# Substitutions in a minibinder against Hcp

The target is Hcp, the tube protein of the type VI secretion system, from Acetobacteraceae. The site consists mostly of β-strands, together with the N-terminus and nearby loops. The starting design, a 91-residue minibinder, pairs its second strand with a target strand and lays its first helix alongside.

Target sequence: MPILMQYKDVPGESKIKGFEKYIEVTSFEFGLGRRITSGVNSVREGSVVNMSEIVVKKSTDGTTIKLFEQACFGKLNNDVKFSFVRTGAGDPQEFMGIYLKNTGVSGLAFKAAGGSGVDSRPGETLHLNFGEIEVKYNPIGDDLTGSPSSTTWKLSSMTK

Starting design: GKKKYRFSFEFDGKGEHFFFFKIDYEASDDDDDADEEFFRLFFKIFKAFKKLDDDDGDEKSIEKFLEQVEKMAKFLKKEGAKYFYERFKKR

Modelled complex:
């Protein structure tokens, strides 16, 4: 199943119909942690630390230099989208989207496996820090279920 | 085979409640209806986690979140995928 990323206006190499120039990723990792004190917490305002992480893997391609520049000098003000695509018999269709706001590259690591049997291409791991996330689920091929649904979460702890 | 799906879950039920979940997905050559189901279950867990946060971890919201985690665990067992979750022991 393809996972396709749009990082701001950085064009990737995807040739998937409807998703041309998206960045193809080969691995998607999402972690979310929340510390919550049980009971009444009348002074609990922006004091809970959200621990969030998105880590993706991709082959080195034409986007690498620009993403490296973002890791070194970029700001945390980019929009990033992930499309989870079903490529069955018909045209490719997104069944889930993840939309990130106030996002930047918090880490970029390169890996090349010399003489390895499994993956000899250069690869890279991209770490993303984000301030807001929306996950949208779009039922595909189900004309008996309801409309798309979504959940949005702002991770800023210092909002006033 | 490759490990295609991984789900991690941690819960600290003593003193301070810390809830953490993590998904790992490795793209494969083929489309699989199981892939959609994995991400549908992820969406339900994410939604339940958001509600748990909105409700300050009340007992009902924790229970509903754990129900979604259990559904993911059953899916992974059915798919023969390995999963890892840790639940801290209560005293």
């Amino acid at each position: 199943m393809p996972i396709l990323m749009q990082y701001k206006d950085v064009p990737g190499e995807s040739k998937i119909k409807g998703f041309e120039k998206y960045i193809e990723v080969t691995s998607f990792e999402f972690g979310l942690g929340r510390r919550i004190t049980s009971g009444v917490n009348s002074v609990r305002e922006g004091s809970v630390v959200n621990m969030s992480e998105i880590v993706v893997k991709k082959s080195t391609d034409g986007t690498t230099i620009k993403l490296f520049e973002q890791a070194c000098f970029g700001k945390l003000n980019n929009d990033v989208k992930f499309s989870f695509v079903r490529t069955g018999a018909g045209d490719p269709q997104e069944f889930m989207g993840i939309y990130l706001k106030n996002t930047g590259v918090s880490g970029l690591a390169f890996k090349a496996a010399g003489g390895s049997g499994v993956d000899s291409r250069p690869g890279e791991t991209l770490h993303l820090n984000f301030g807001e996330i929306e996950v949208k689920y779009n039922p595909i091929g189900d004309d008996l279920t309801g409309s798309p649904s979504s959940t949005t979460w702002k991770l800023s702890s210092m909002t006033k | 085979g490759k490990k295609k799906y991984r789900f991690s879950f941690e819960f600290d039920g003593k003193g301070e409640h810390f809830f953490f979940f993590k998904i790992d997905y490795e793209a494969s050559d083929d489309d699989d209806d199981a892939d959609e189901e994995f991400f549908r279950l992820f969406f339900k867990i994410f939604k339940a986690f958001k509600k748990l946060d909105d409700d300050d971890g009340d007992e009902k919201s924790i229970e509903k979140f754990l129900e979604q985690v259990e559904k993911m665990a059953k899916f992974l067992k059915k798919e023969g995928a390995k999963y890892f979750y840790e639940r801290f022991k209560k005293r």

All structures and binding outcomes here are computed predictions, not experimental measurements. Each variant is made from the current lead, initially the starting design, and compared with it. Substituted residues always belong to the binder, and their contact partners to the target.

## Phe21→Lys/Ala27→Ile

Strand residue Phe21 packs on target Phe30 and Leu32 and shares a backbone hydrogen bond with Leu32. Ala27, in the following loop, pairs with Thr26. Relative to the starting design, the predicted interaction is much weaker.

Lys21 holds no steady contact, Ile27 only grazes Met1, and the binder shifts, losing backbone bonds to target Arg34 and Ile36. A charge probably suits this hydrophobic patch poorly, although the bulkier Ile27 may share responsibility.

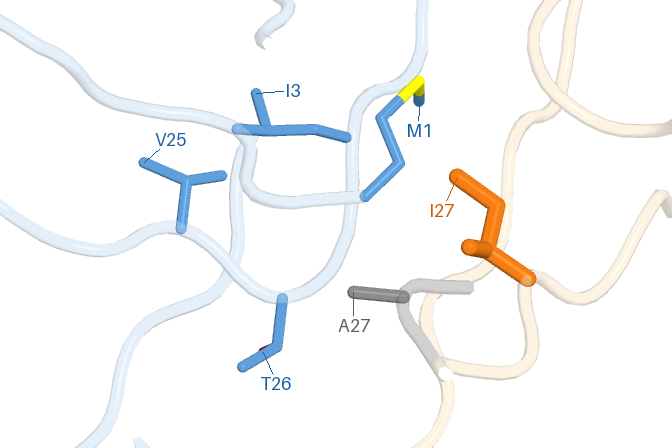
Ala27→Ile near target Met1, Ile3 and Thr26, with the old side chain gray, the new one orange and target residues blue. Each close-up shows one of several predicted models, with close polar atoms joined by dashes; a bond that most other predictions lack is treated as absent in the text.

## Glu16→Asp/Phe19→His/Asp53→Asn

Loop residue Glu16 forms a salt bridge with target Arg35, and strand residue Phe19 pairs with Arg34. Helix residue Asp53 bridges to Arg34 and touches Trp153. The predicted effect is inconsequential, and the lead stays.

Asp16 rests against Arg35 and Thr37, His19 keeps the backbone bond, and Asn53 hydrogen-bonds to Arg34. Neither salt bridge appears essential.

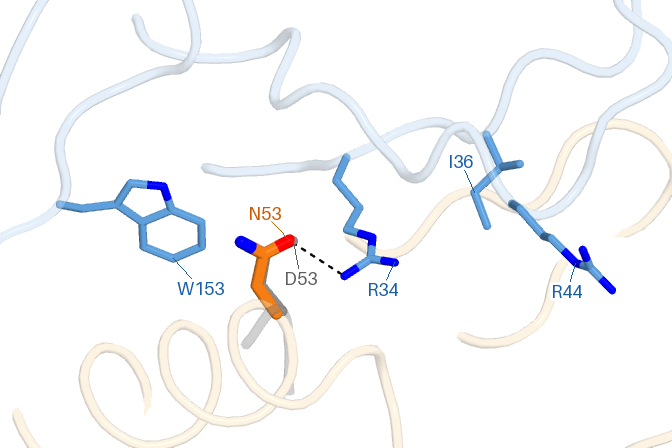
Asp53→Asn beside target Arg34 and Trp153.

## Phe19→Trp/Phe43→Ser

Phe19 contributes a backbone bond, while helix residue Phe43 lies against target Val135, Tyr137, Ser149 and Ser150. Carrying these substitutions, the binder is predicted to be far weaker than the current lead.

The complex cannot be modelled with confidence, so the new contacts are unknown. Serine plausibly leaves the ring's space empty, but Trp19 may also interfere.

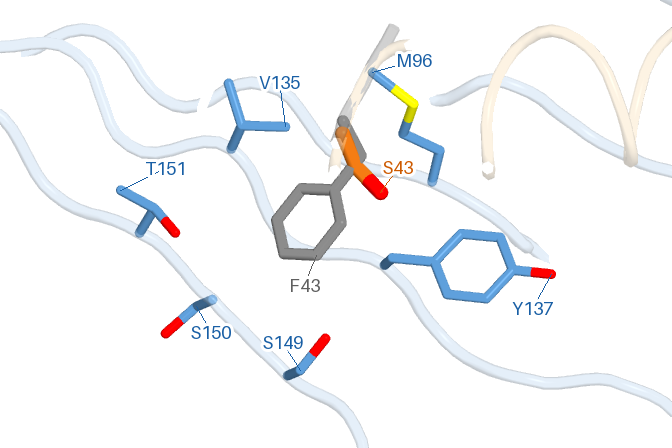
Phe43→Ser with target Val135, Tyr137, Ser149 and Ser150.

## Asp24→Phe/Glu36→Asn

Strand residue Asp24 sits close to the like charge of target Glu29. Helix residue Glu36 forms a salt bridge with Arg86 and touches Phe95. The outcome is a predicted gain in binding, and this variant becomes the current lead.

Phe24 packs on Ser27 and Glu29, Asn36 hydrogen-bonds to Arg86, and binder Lys22 gains a salt bridge to target Glu53. Relief of charge repulsion is a likely contributor, though neither substitution is tested alone.

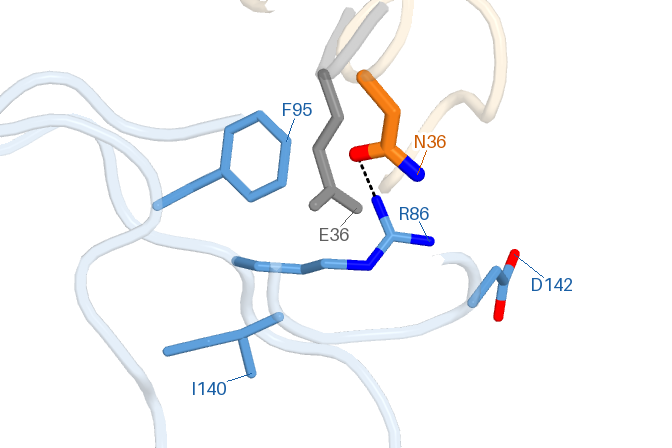
Glu36→Asn beside target Arg86 and Phe95.

## Phe19→Glu/Phe21→Val/Asp35→Tyr

Phe19 pairs with target Arg34 and touches Ile36, Phe21 covers Phe30 and Leu32, and helix residue Asp35 touches Met1. Under these substitutions, the modelled interface becomes much weaker.

Tyr35 still meets Met1, but Glu19 and Val21 make no lasting contacts, and binder Phe20 loses packing between them. The strand seems to come loose, perhaps because valine is too small to anchor it.

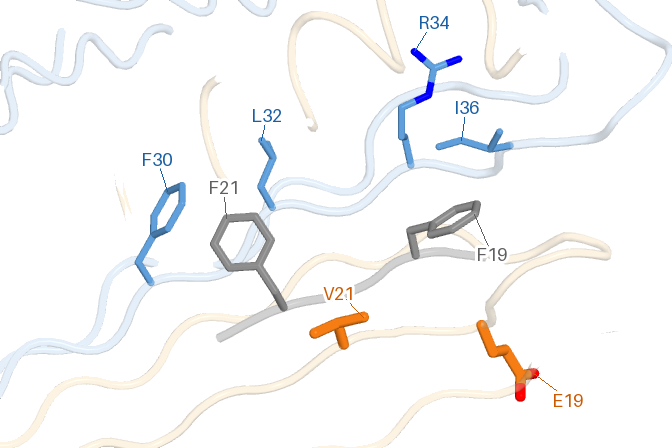
Phe21→Val and Phe19→Glu with target Phe30, Leu32, Arg34 and Ile36.

## Phe39→Tyr/Phe49→Leu/Leu52→Met

Along the helix, Phe39 sits among target Met1, Phe84, Phe95 and Met96, Phe49 spans Leu32 to Arg34 and Trp153, and Leu52 touches Ile36. Introducing these substitutions lowers predicted binding.

Tyr39 and Met52 keep the same partners, whereas Leu49 reaches only Leu32 and Trp153. Reduced coverage or a hydroxyl in a nonpolar pocket could explain the decline.

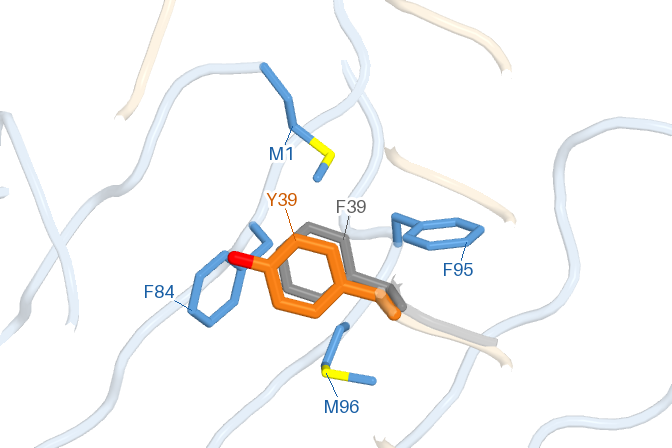
Phe39→Tyr among target Met1, Phe84, Phe95 and Met96.

## Phe18→Glu/Asp30→Ile/Asp56→Glu

Strand residue Phe18 packs on target Arg34, Arg35 and Met51. In the loops, Asp30 makes a backbone bond to Met1 and Asp56 a salt bridge to Arg34. The predicted interaction is neither stronger nor weaker, so the lead is retained.

Ile30 preserves the backbone bond, and Glu56 merely brushes Ile36. Glu18 forms a salt bridge with Arg35, which may offset the lost contacts.

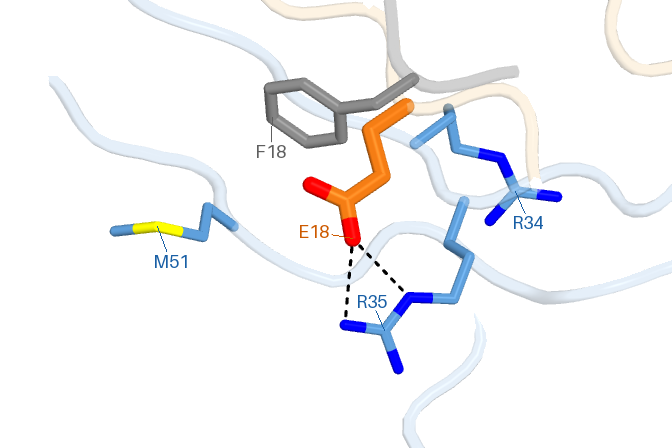
Phe18→Glu with target Arg34, Arg35 and Met51.

## Phe42→Leu/Phe43→Leu

Helix residue Phe42 contacts target Phe30 and Met96, and Phe43 extends from Met96 across Val135, Tyr137, Ser149 and Ser150. The pair is predicted to be strongly detrimental.

Leu42 has no stable partner, and Leu43 reaches only Met96 and Tyr137. Hydrophobicity alone appears insufficient, as leucine lacks the reach and flat face of a ring.

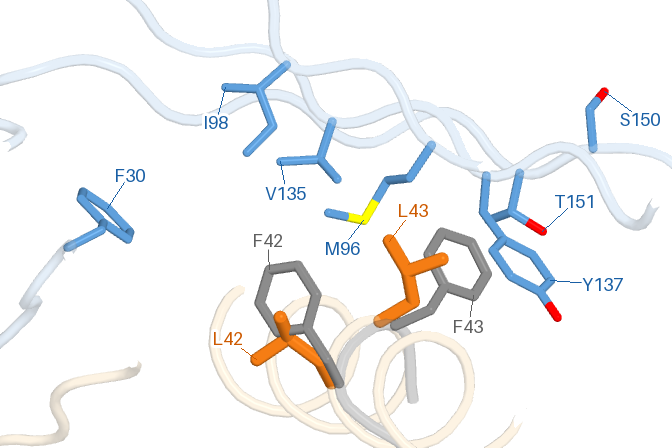
Phe43→Leu and Phe42→Leu with target Phe30, Met96, Val135 and Tyr137.

## Asp33→Glu/Phe39→Tyr/Phe46→Met

Helix residue Asp33 forms a salt bridge with target Arg86, and Phe39 occupies the pocket by Met1. Phe46 contacts Phe30, Leu32, Ile133, Val135, Thr151 and Trp153. This variant is predicted to bind more weakly than the current lead.

Glu33 loses the bridge, Tyr39 loses Met1, and Met46 retains only Phe30, Leu32 and Val135. Methionine probably underfills this broad patch, though all three changes remove contacts.

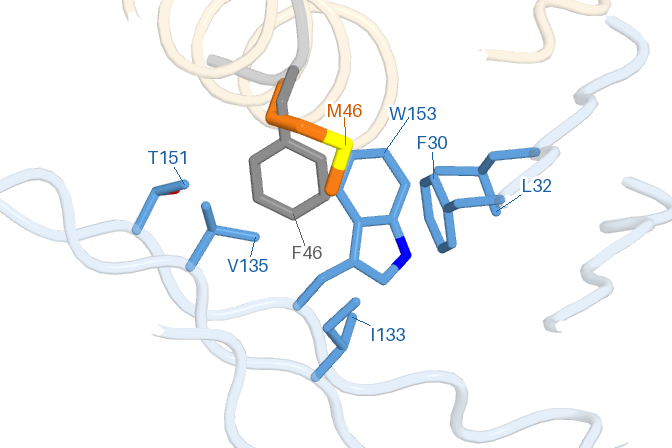
Phe46→Met with target Phe30, Leu32, Ile133, Val135, Thr151 and Trp153.

## His17→Ser/Phe18→Leu/Asn36→Gln

Loop residue His17 pairs with target Ile36, Phe18 lies on Arg34, Arg35 and Met51, and Asn36 hydrogen-bonds to Arg86. The result is no real change in predicted binding, and the lead stands.

Ser17 keeps the backbone bond, Leu18 makes only marginal contact, and Gln36 bonds to both Arg86 and Tyr137. A ring at position 18 again seems dispensable.

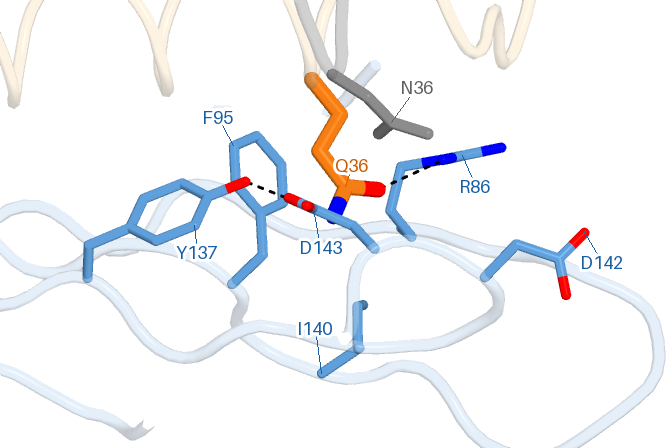
Asn36→Gln with target Arg86, Phe95 and Tyr137.

## Glu16→Tyr/Tyr25→Ala/Phe43→Tyr

Glu16 bridges to target Arg35. Strand residue Tyr25 pairs with Phe28 and touches Met1, Ile3 and Phe84, while Phe43 lies beside Ser149 and Ser150. With these substitutions, the modelled interface becomes stronger, and the variant is adopted as the current lead.

Tyr16 scarcely contacts Ile36, and Ala25 keeps only the backbone bond. Tyr43 retains most of the ring's packing and adds hydrogen bonds to Thr151 and the Ser150 backbone. These bonds are the likeliest source of the gain, although no variant isolates them.

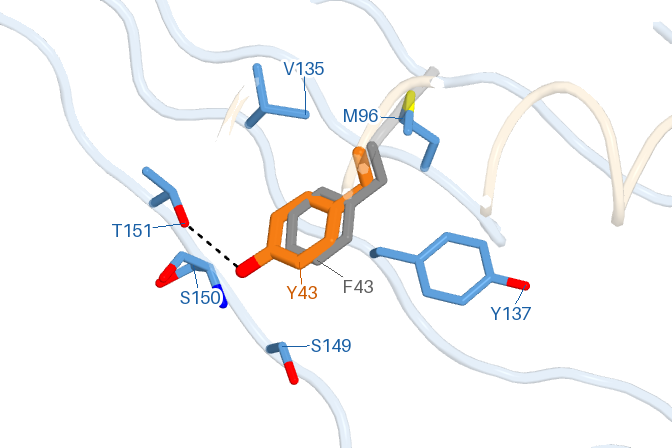
Phe43→Tyr with target Val135, Tyr137, Ser150 and Thr151.

## Phe19→Tyr/Asp35→Asn

Phe19 pairs with and packs on target Arg34, whereas Asp35 now has no consistent partner. Introducing the pair is expected to reduce binding.

Tyr19 keeps the backbone bond but packs on Ile36 instead, and Asn35 touches Met1. Small gains and losses occur elsewhere, and the contacts do not clearly explain the result.

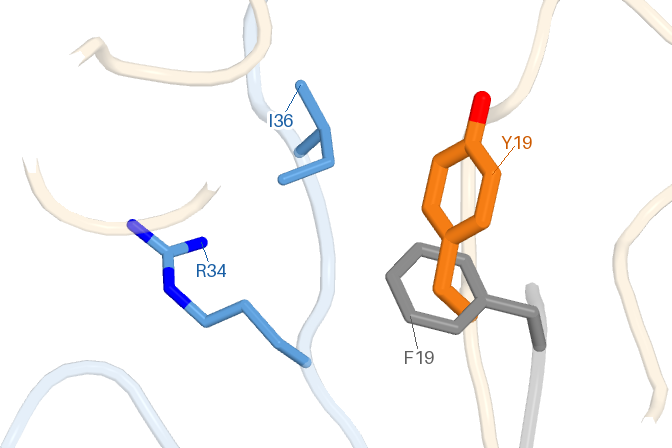
Phe19→Tyr beside target Arg34 and Ile36.

## Ala25→Lys/Asp29→Glu

Ala25 pairs with target Phe28, and loop residue Asp29 lightly touches Met1. Relative to the current lead, the predicted interaction is weaker.

Lys25 retains the backbone bond without adding packing, and Glu29 only skims Met1 and Thr87. A charge near the nonpolar Ile3 and Phe84 may be unfavorable, but the contacts offer little evidence.

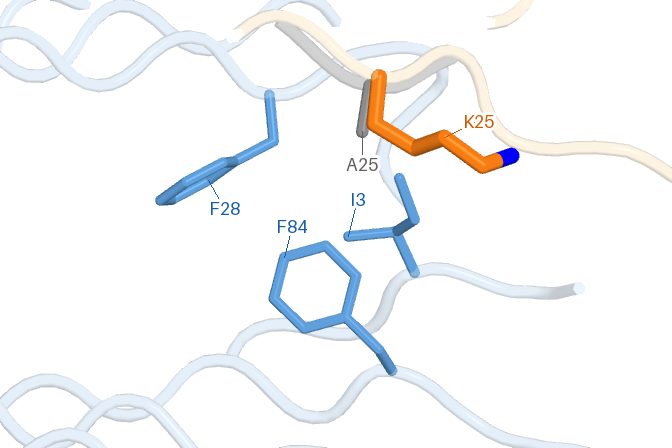
Ala25→Lys with target Ile3, Phe28 and Phe84.

## Asp32→Glu/Phe42→Glu/Phe46→Leu

Loop residue Asp32 grazes target Arg86. Phe42 rests on Phe30 and Met96, and Phe46 covers the patch from Phe30 to Trp153. The predicted effect is severely detrimental.

Glu32 gains hydrogen bonds to Arg86, Thr87 and Gly88, but Glu42 makes no steady contact and Leu46 keeps only Val135. New polar bonds at the edge apparently cannot replace aromatic packing at the center.

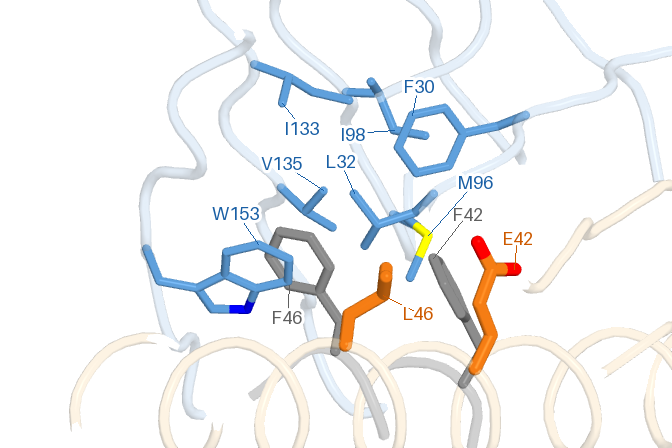
Phe46→Leu and Phe42→Glu with target Phe30, Leu32, Met96, Val135 and Trp153.

## Phe20→Ala/Phe39→Asn/Arg40→Ile

Strand residue Phe20 packs on target Gly31, Leu32, Met51 and Glu53. Phe39 fills its hydrophobic pocket, and the neighboring Arg40 lies on Tyr137. Carrying these substitutions, the binder is predicted to be weaker than the current lead.

Ala20 makes little contact, Asn39 loses Met1 and Phe84, and Ile40 still meets Tyr137. Removing the two rings probably accounts for the loss.

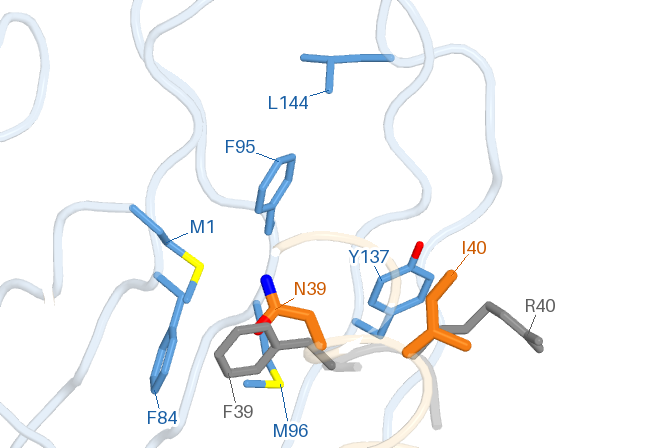
Phe39→Asn and Arg40→Ile with target Met1, Phe84, Phe95, Met96 and Tyr137.

## Final design and what the target favors

The best design carries Glu16→Tyr/Asp24→Phe/Tyr25→Ala/Glu36→Asn/Phe43→Tyr. It is predicted to bind better than the starting design, with a confidently modelled interface.

Final sequence: GKKKYRFSFEFDGKGYHFFFFKIFAEASDDDDDADNEFFRLFYKIFKAFKKLDDDDGDEKSIEKFLEQVEKMAKFLKKEGAKYFYERFKKR

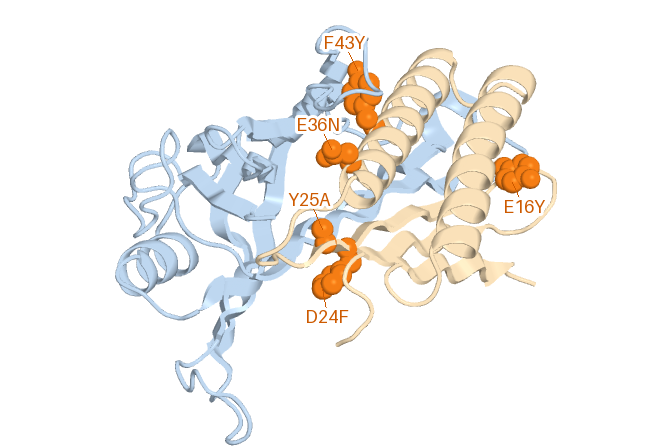
The whole final complex, with the target pale blue, the binder pale orange and side chains that differ from the start as orange spheres.

The predictions favor a binder strand paired along target residues 26 to 36, beside a helix rich in aromatic side chains. Because the substitutions come in groups, individual preferences are inferences. Phenylalanine is favored at binder positions 21, 39, 42 and 46, and possibly 20 and 49, against the surface around target Phe30, Leu32, Phe84, Met96 and Trp153. Position 43 appears to need a ring, preferably tyrosine, whose hydroxyl can reach target Ser150 and Thr151.

At the margins, the predictions favor an uncharged residue at binder position 24, near target Glu29, and accept an amide at 36, facing Arg86. Binder positions 16 to 18, 30, 53 and 56 tolerate change. The changes to avoid are smaller or charged replacements for the central rings and, less certainly, tyrosine at 39 or lysine at 25.